Substitutions in a minibinder against a DUF306 domain-containing protein from Hydrogenophaga

Target sequence: MPLRTTRFFSIATLAIAGTLGACAASAPSPEPEPLWGSEWRLQSIAGQAALPQPAATLVFPQPGQVVGHGSCNRFSGAVEVEKDRLKFGPLMSTKMACPGGASEQESRYLGALQNAQRYEVQGDTLLIHAQGLDQPLRLVRTAPRK

Starting binder sequence: SEEFFRRFFELVSGYIDAYAAVYDEDPSDELFWRMLKAFREKSEEEQEKMYEELLKEYEELRRKLREKLRRENQ

Predicted complex (target, then binder):
Amino acid sequence: MPLRTTRFFSIATLAIAGTLGACAASAPSPEPEPLWGSEWRLQSIAGQAALPQPAATLVFPQPGQVVGHGSCNRFSGAVEVEKDRLKFGPLMSTKMACPGGASEQESRYLGALQNAQRYEVQGDTLLIHAQGLDQPLRLVRTAPRK
Amino acid sequence: SEEFFRRFFELVSGYIDAYAAVYDEDPSDELFWRMLKAFREKSEEEQEKMYEELLKEYEELRRKLREKLRRENQ
């Protein structure tokens, strides 16, 4: 009885262990693509589709600066970016009320930006991870040629 | 001053919205940013002049918009 367990133990276990050791995950550098000069349109907030009109936007016109439209009001402020970290300062904004769900979406959008912690850029997609959201903001690049 | 910049911020925002409404165009985030940046780069005297000139243009756009809306109620 003990002689058959020796053959089983020697062969199968070593082969599986060797395969797993070869799959070292070389994660890419944490240096994400620069945001400066880019323009984005809000597609969804935590998986909920954004209103198609009025479009909510996010624009990074120069280092440290952000401007945009929240579907109701315009906003502007400072933003700090280091590696994949993203932190918005206070956003100055106009203070209109808008119908059709625009004010409610704007409140969710600007609130999420104020809690932003990290971002990723994947081609034409910007993901912003915010404290308190279980899914990120998703934005699409508006074709800012060159 | 910070209060004066805030008034200019509100004026530019109103101007761009009025312009878009009069001419049936999409509002421009790029123009908004460029106007804010230009204002910040000017001296206090130049800022006052820029504000007054923009206010005059905004008031004219508001007049055009009111006229456009009256025609649409016909």

Every structure and effect described here comes from computation, and none has been measured at the bench.

The first mutant combines p.Phe9Trp in the binder's first helix with p.Phe32Trp in its second, and predicted affinity is far lower than for the starting design. Phe9 lies against the target's Arg74, Phe75, Ser76 and the loop from Met92 to Thr94, whereas Trp9 keeps only Met92 and Thr94. Trp32 extends from target Arg74 onto Val67, Phe75 and Ser76, and binder Phe5 loses target Met92. The two larger rings may be competing for one surface. The starting design remains the current lead.

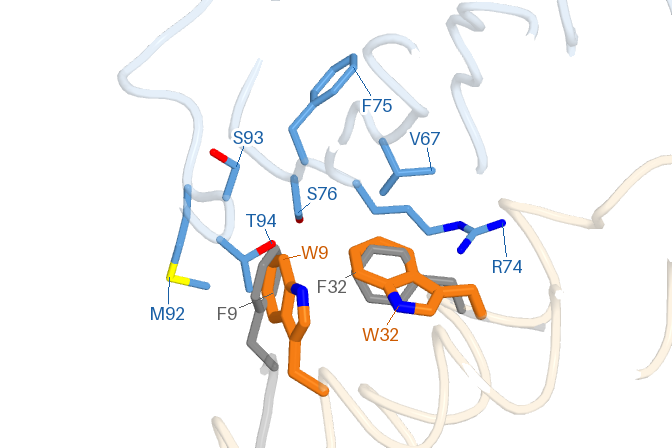
The substitutions p.Phe9Trp and p.Phe32Trp, with old side chains in gray, new ones in orange, and target residues including Arg74, Phe75 and Met92 in blue. These views use one predicted model apiece and draw its polar contacts as dashes; a bond that most other predictions lack is treated as absent in the text.

Pairing p.Phe32Tyr with p.Arg40Lys, both in the second helix, makes the design much less likely to bind, by the model. In the lead, Phe32 rests on target Arg74 and Arg40 only grazes target Gln65. The mutant cannot be placed reliably, so its contacts are unknown. An awkwardly buried tyrosine hydroxyl is plausible, but the two substitutions are not separated.

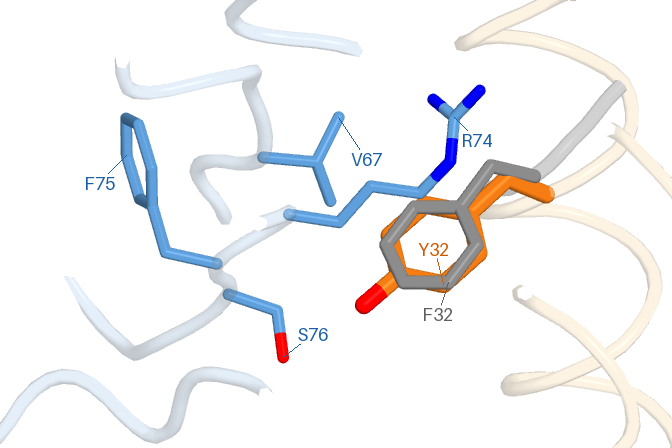
The p.Phe32Tyr site with target Val67, Arg74, Phe75 and Ser76.

With p.Phe9Val and p.Phe32Leu, the modelled interface deteriorates severely. Both original rings touch target Arg74, and with aliphatic replacements no convincing binding mode emerges. An arginine's flat guanidinium group pairs well with aromatic faces, so hydrophobicity alone may be insufficient at one or both positions.

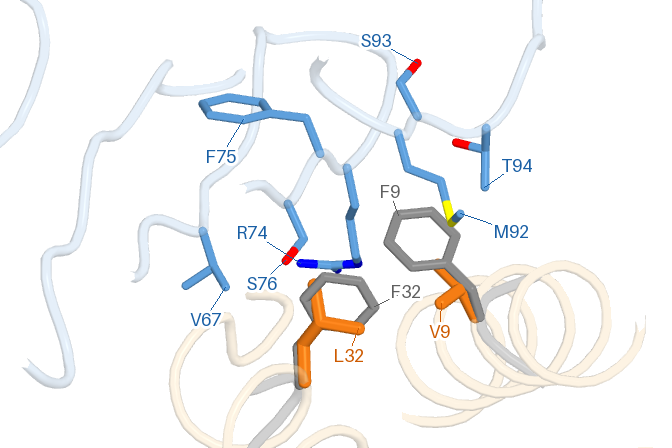
The p.Phe9Val and p.Phe32Leu mutant laid onto the earlier design's pose, beside target residues including Val67, Arg74 and Met92.

The combination of p.Pro27Glu, in the loop between the first two helices, and p.Asp29Gln, at the start of the second, is predicted to be highly damaging. Asp29 hydrogen-bonds to target Thr57, sits against Val59 and Gly68, and forms a salt bridge with Arg74. Gln29 merely skims that surface, while Glu27 makes its own salt bridge to target Arg74. Relocating the charge apparently does not make up for the close fit of the short aspartate, though losing the proline could also matter.

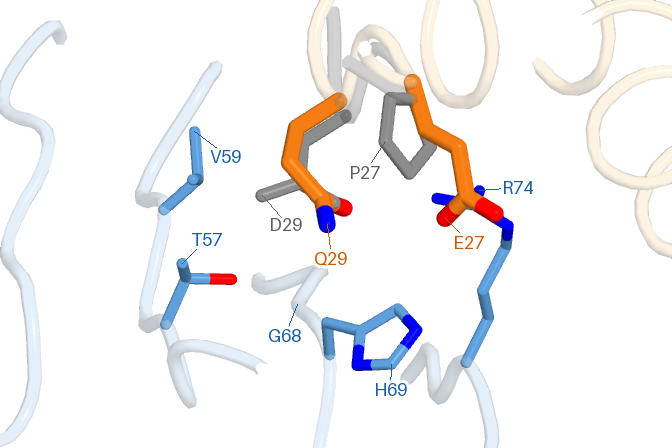
The p.Asp29Gln and p.Pro27Glu sites with target Thr57, Val59, Gly68, His69 and Arg74.

On its own, p.Phe32Gln lowers predicted affinity sharply. The glutamine still lies against target Arg74, and it adds hydrogen bonds to that residue and to the backbone of target Phe75. These presumably fail to repay the loss of the ring and the cost of stripping water from an amide. More hydrogen bonds need not mean a better interface.

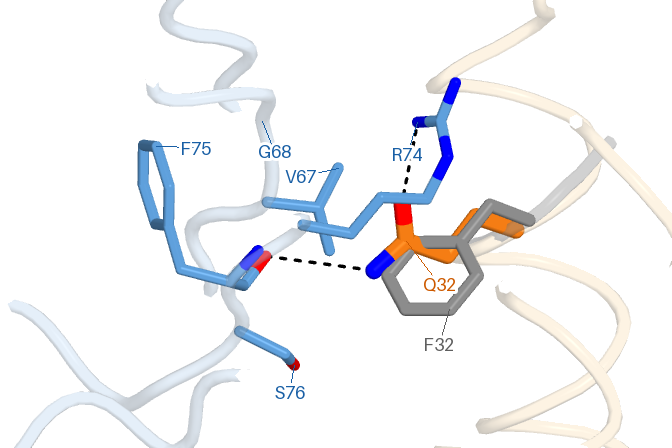
The p.Phe32Gln site among target Val67, Gly68, Arg74, Phe75 and Ser76.

A mutant carrying p.Ser13Asn in the first helix and p.Trp33Leu in the second is far less likely to bind, by the model. In the lead, Ser13 touches target Arg74, and Trp33 covers target Pro61, Gln62, Gln65 and Val67. The mutant's placement is too uncertain to interpret. Leucine may cover too little of that patch, asparagine may crowd the arginine, or both.

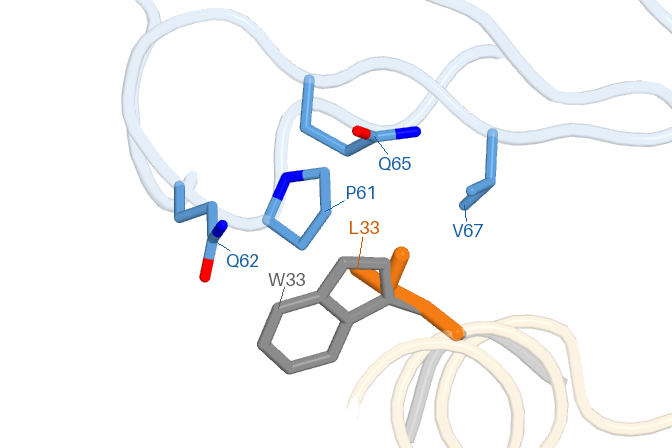
The p.Trp33Leu substitution, superposed on the earlier design's pose, with target Pro61, Gln62, Gln65 and Val67.

Next comes p.Phe32Asp, which is predicted to be very damaging. An acid might seem a natural partner for target Arg74, yet replacing the ring that rests there leaves no dependable bound arrangement. Together with the glutamine result, this suggests that the position needs nonpolar packing more than a polar partner for the arginine.

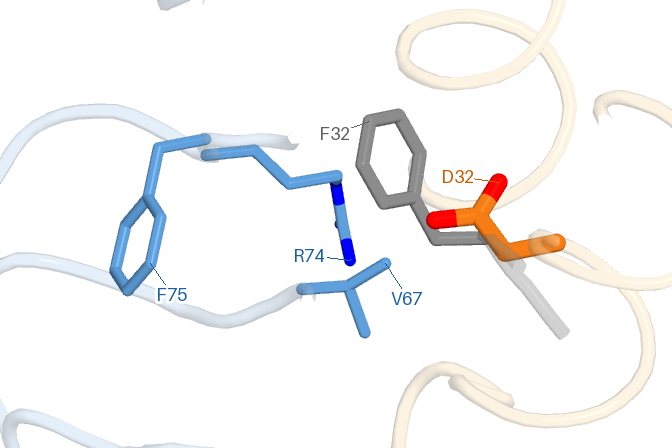
The p.Phe32Asp site next to target Val67, Arg74 and Phe75.

With p.Glu30Arg, near the start of the second helix, predicted affinity is higher. Glu30 sits close to target Glu39, putting two negative charges side by side. Arg30 turns that repulsion into a salt bridge, lies against target Glu39 and Val59, and hydrogen-bonds to the backbone of Gly37. The better charge match is the likely explanation. This mutant becomes the current lead, and Arg30 is carried forward.

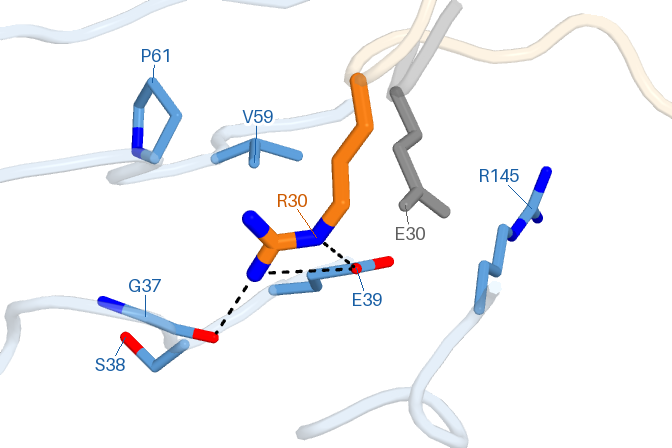
The p.Glu30Arg site with target residues including Gly37, Glu39 and Val59.

At the same position, p.Arg30Tyr is predicted to be tolerated, leaving the design about level with the lead. Tyrosine gives up the arginine's contacts and leans on target Pro61, and a salt bridge between binder Asp26 and target Arg145 also disappears. Since a neutral residue does about as well, much of the preceding gain may come from removing the glutamate, although the new packing could be compensating. The lead keeps Arg30.

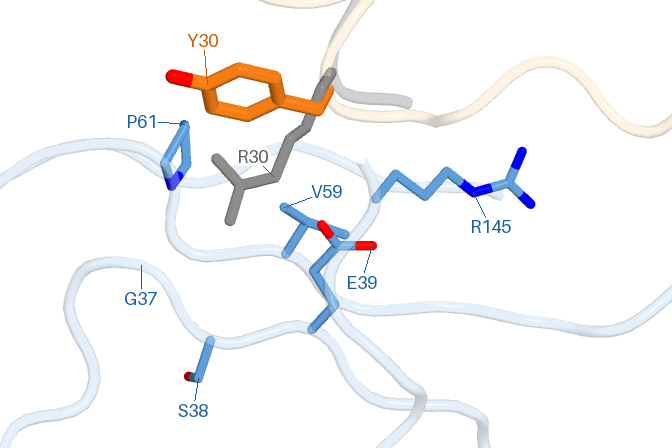
The p.Arg30Tyr site with target residues including Glu39, Pro61 and Arg145.

Introducing p.Ser1Asp with p.Trp33Tyr leaves predicted affinity essentially unchanged. The binder's first residue has no lasting contact with the target in either form. Tyr33 covers target Pro61, Gln62 and Val67, as Trp33 does in the current lead, and also reaches Gln65, so a smaller aromatic seems adequate. Binder Arg6 is no longer close to the like-charged target Lys95, without evident benefit. Neither substitution is adopted here.

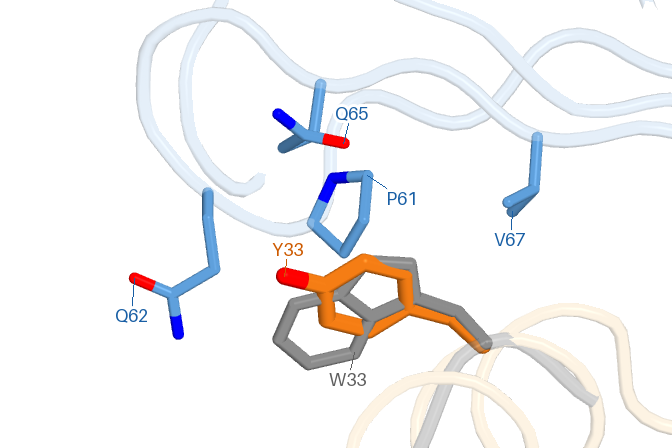
The p.Trp33Tyr site facing target Pro61, Gln62, Gln65 and Val67.

When p.Phe9Arg accompanies p.Phe32Gly, the modelled interface deteriorates drastically. In the lead, Phe9 spans the target's Arg74 strand and Met92 loop, while Phe32 touches target Val67 and Arg74. No trustworthy complex is predicted without them. The mutant removes both rings, puts a positive charge where it could repel that arginine, and introduces a poor helix former, any of which could contribute.

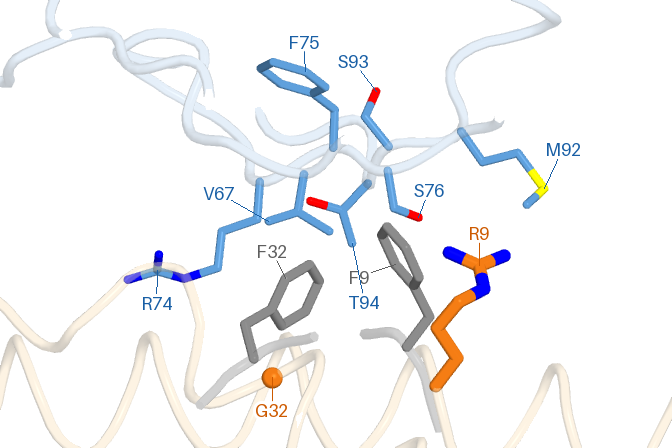
The p.Phe9Arg and p.Phe32Gly sites with target residues including Val67, Arg74, Phe75 and Met92.

Made alone, p.Trp33Tyr leaves the design about as likely to bind, by the model. Tyrosine again preserves the tryptophan's contacts and adds target Gln65, while binder Asp26 loses its salt bridge to target Arg145. The two aromatics appear interchangeable in this background, and the lead stays as it is.

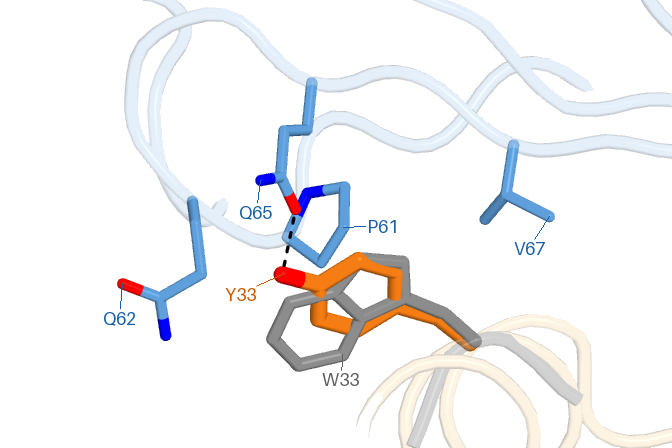
The single substitution p.Trp33Tyr with target Pro61, Gln62, Gln65 and Val67.

For p.Ser13Asp together with p.Phe32Trp, predicted affinity is much lower. Asp13 forms a salt bridge with target Arg74, which the serine simply touched, and Trp32 again spreads onto target Phe75 and Ser76. Meanwhile binder Phe9 loses target Arg74, and binder Arg6 loses its hydrogen bond to the backbone of target Ser93. The larger ring may be pushing the first helix aside, although tryptophan is never tested alone here.

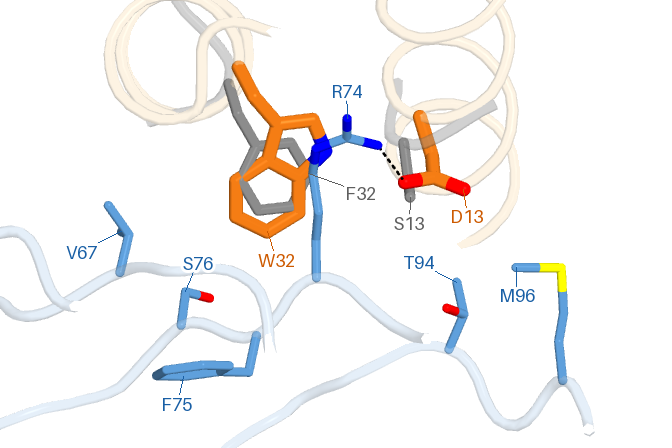
The p.Phe32Trp and p.Ser13Asp sites with target residues including Val67, Arg74, Phe75 and Ser76.

In the third helix, p.Glu48Lys is predicted to be tolerated, with no appreciable gain. Neither side chain engages the target steadily, which probably explains why this charge reversal matters so little. The bridge from binder Asp26 to target Arg145 vanishes here too, suggesting that it is fragile and contributes little. The substitution is not kept.

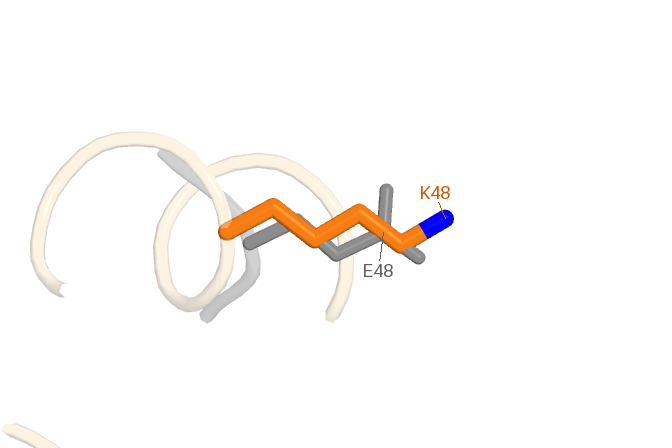
The p.Glu48Lys site, with no target residue near enough to be drawn.

Combining p.Pro27Leu with p.Trp33Tyr is predicted to be advantageous. Pro27 grazes target Arg74 and Arg145, Leu27 only brushes the latter, and Tyr33 adds target Gln65 as before. Nearby, binder Ser28 now lies against target Arg145 and hydrogen-bonds to the backbone of Lys146. Binder Ser13 trades packing against target Arg74 for a backbone hydrogen bond to it, while Phe9 loses target Ser76 and Asp26 its salt bridge. Since tyrosine alone is neutral, the gain seems to need Leu27, by itself or with Tyr33, perhaps because removing the proline lets the loop resettle. Both substitutions join Arg30 in the current lead.

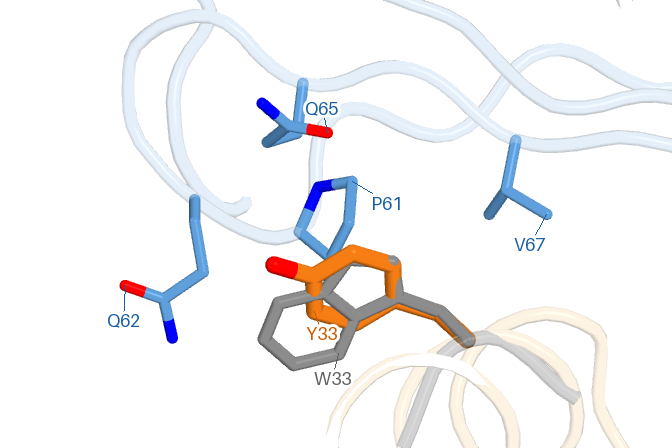
The p.Trp33Tyr site in this double mutant, with target Pro61, Gln62, Gln65 and Val67.

With p.Ser13Pro and p.Leu31Trp, the modelled interface deteriorates greatly. Pro13 gives up the serine's hydrogen bonds to target Arg74 and contacts Thr94 and Met96 instead, while position 31, in the second helix, only skims target Lys146 either way. Binder Leu27, Ser28 and Asp29 gain polar contacts with target Arg74, but the first helix loosens: Phe5 loses target Met92, Phe9 loses target Phe75, and Asp17 loses its salt bridge to the arginine. Proline may distort that helix, though the tryptophan could also contribute. The lead is unchanged.

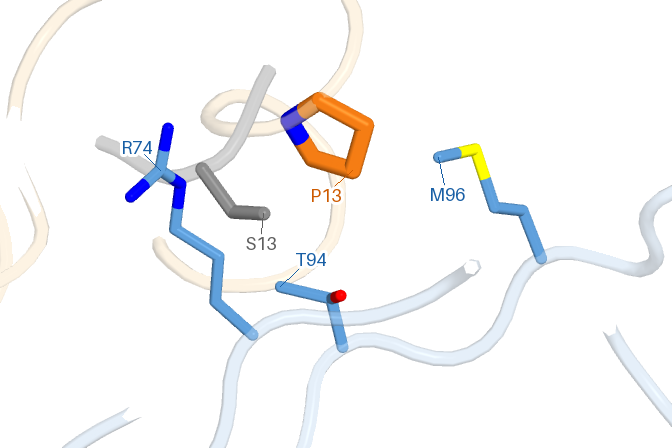
The p.Ser13Pro site with target Arg74, Thr94 and Met96.

The best design overall carries p.Pro27Leu, p.Glu30Arg and p.Trp33Tyr. Its predicted affinity is far higher than that of the starting design, and its interface is modelled with confidence.

Final binder sequence: SEEFFRRFFELVSGYIDAYAAVYDEDLSDRLFYRMLKAFREKSEEEQEKMYEELLKEYEELRRKLREKLRRENQ

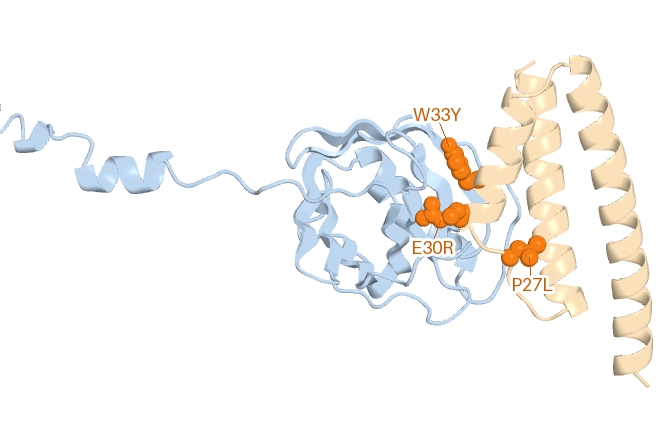
The whole final complex, with the target in pale blue, the binder in pale orange, and the side chains that differ from the start as orange spheres.

The predictions favor a binder that surrounds target Arg74, here with Ser13, Ile16, Asp17 and Phe32, while Phe5 and Phe9 cover the neighboring target surface around Met92. They favor phenylalanine at binder positions 9 and 32, a short acid at 29 against target Thr57, and serine at 13, though of these only position 32 is changed alone. Position 33 accepts tyrosine or tryptophan over target Pro61 and Val67, and position 30, near target Glu39, does better with arginine or tyrosine than with glutamate. Leucine at 27 is favored alongside Tyr33, and positions 1 and 48 appear permissive. The models argue against an acid beside target Glu39, proline within the first helix, and polar, aliphatic or bulkier replacements for the two central phenylalanines, even when those replacements add contacts.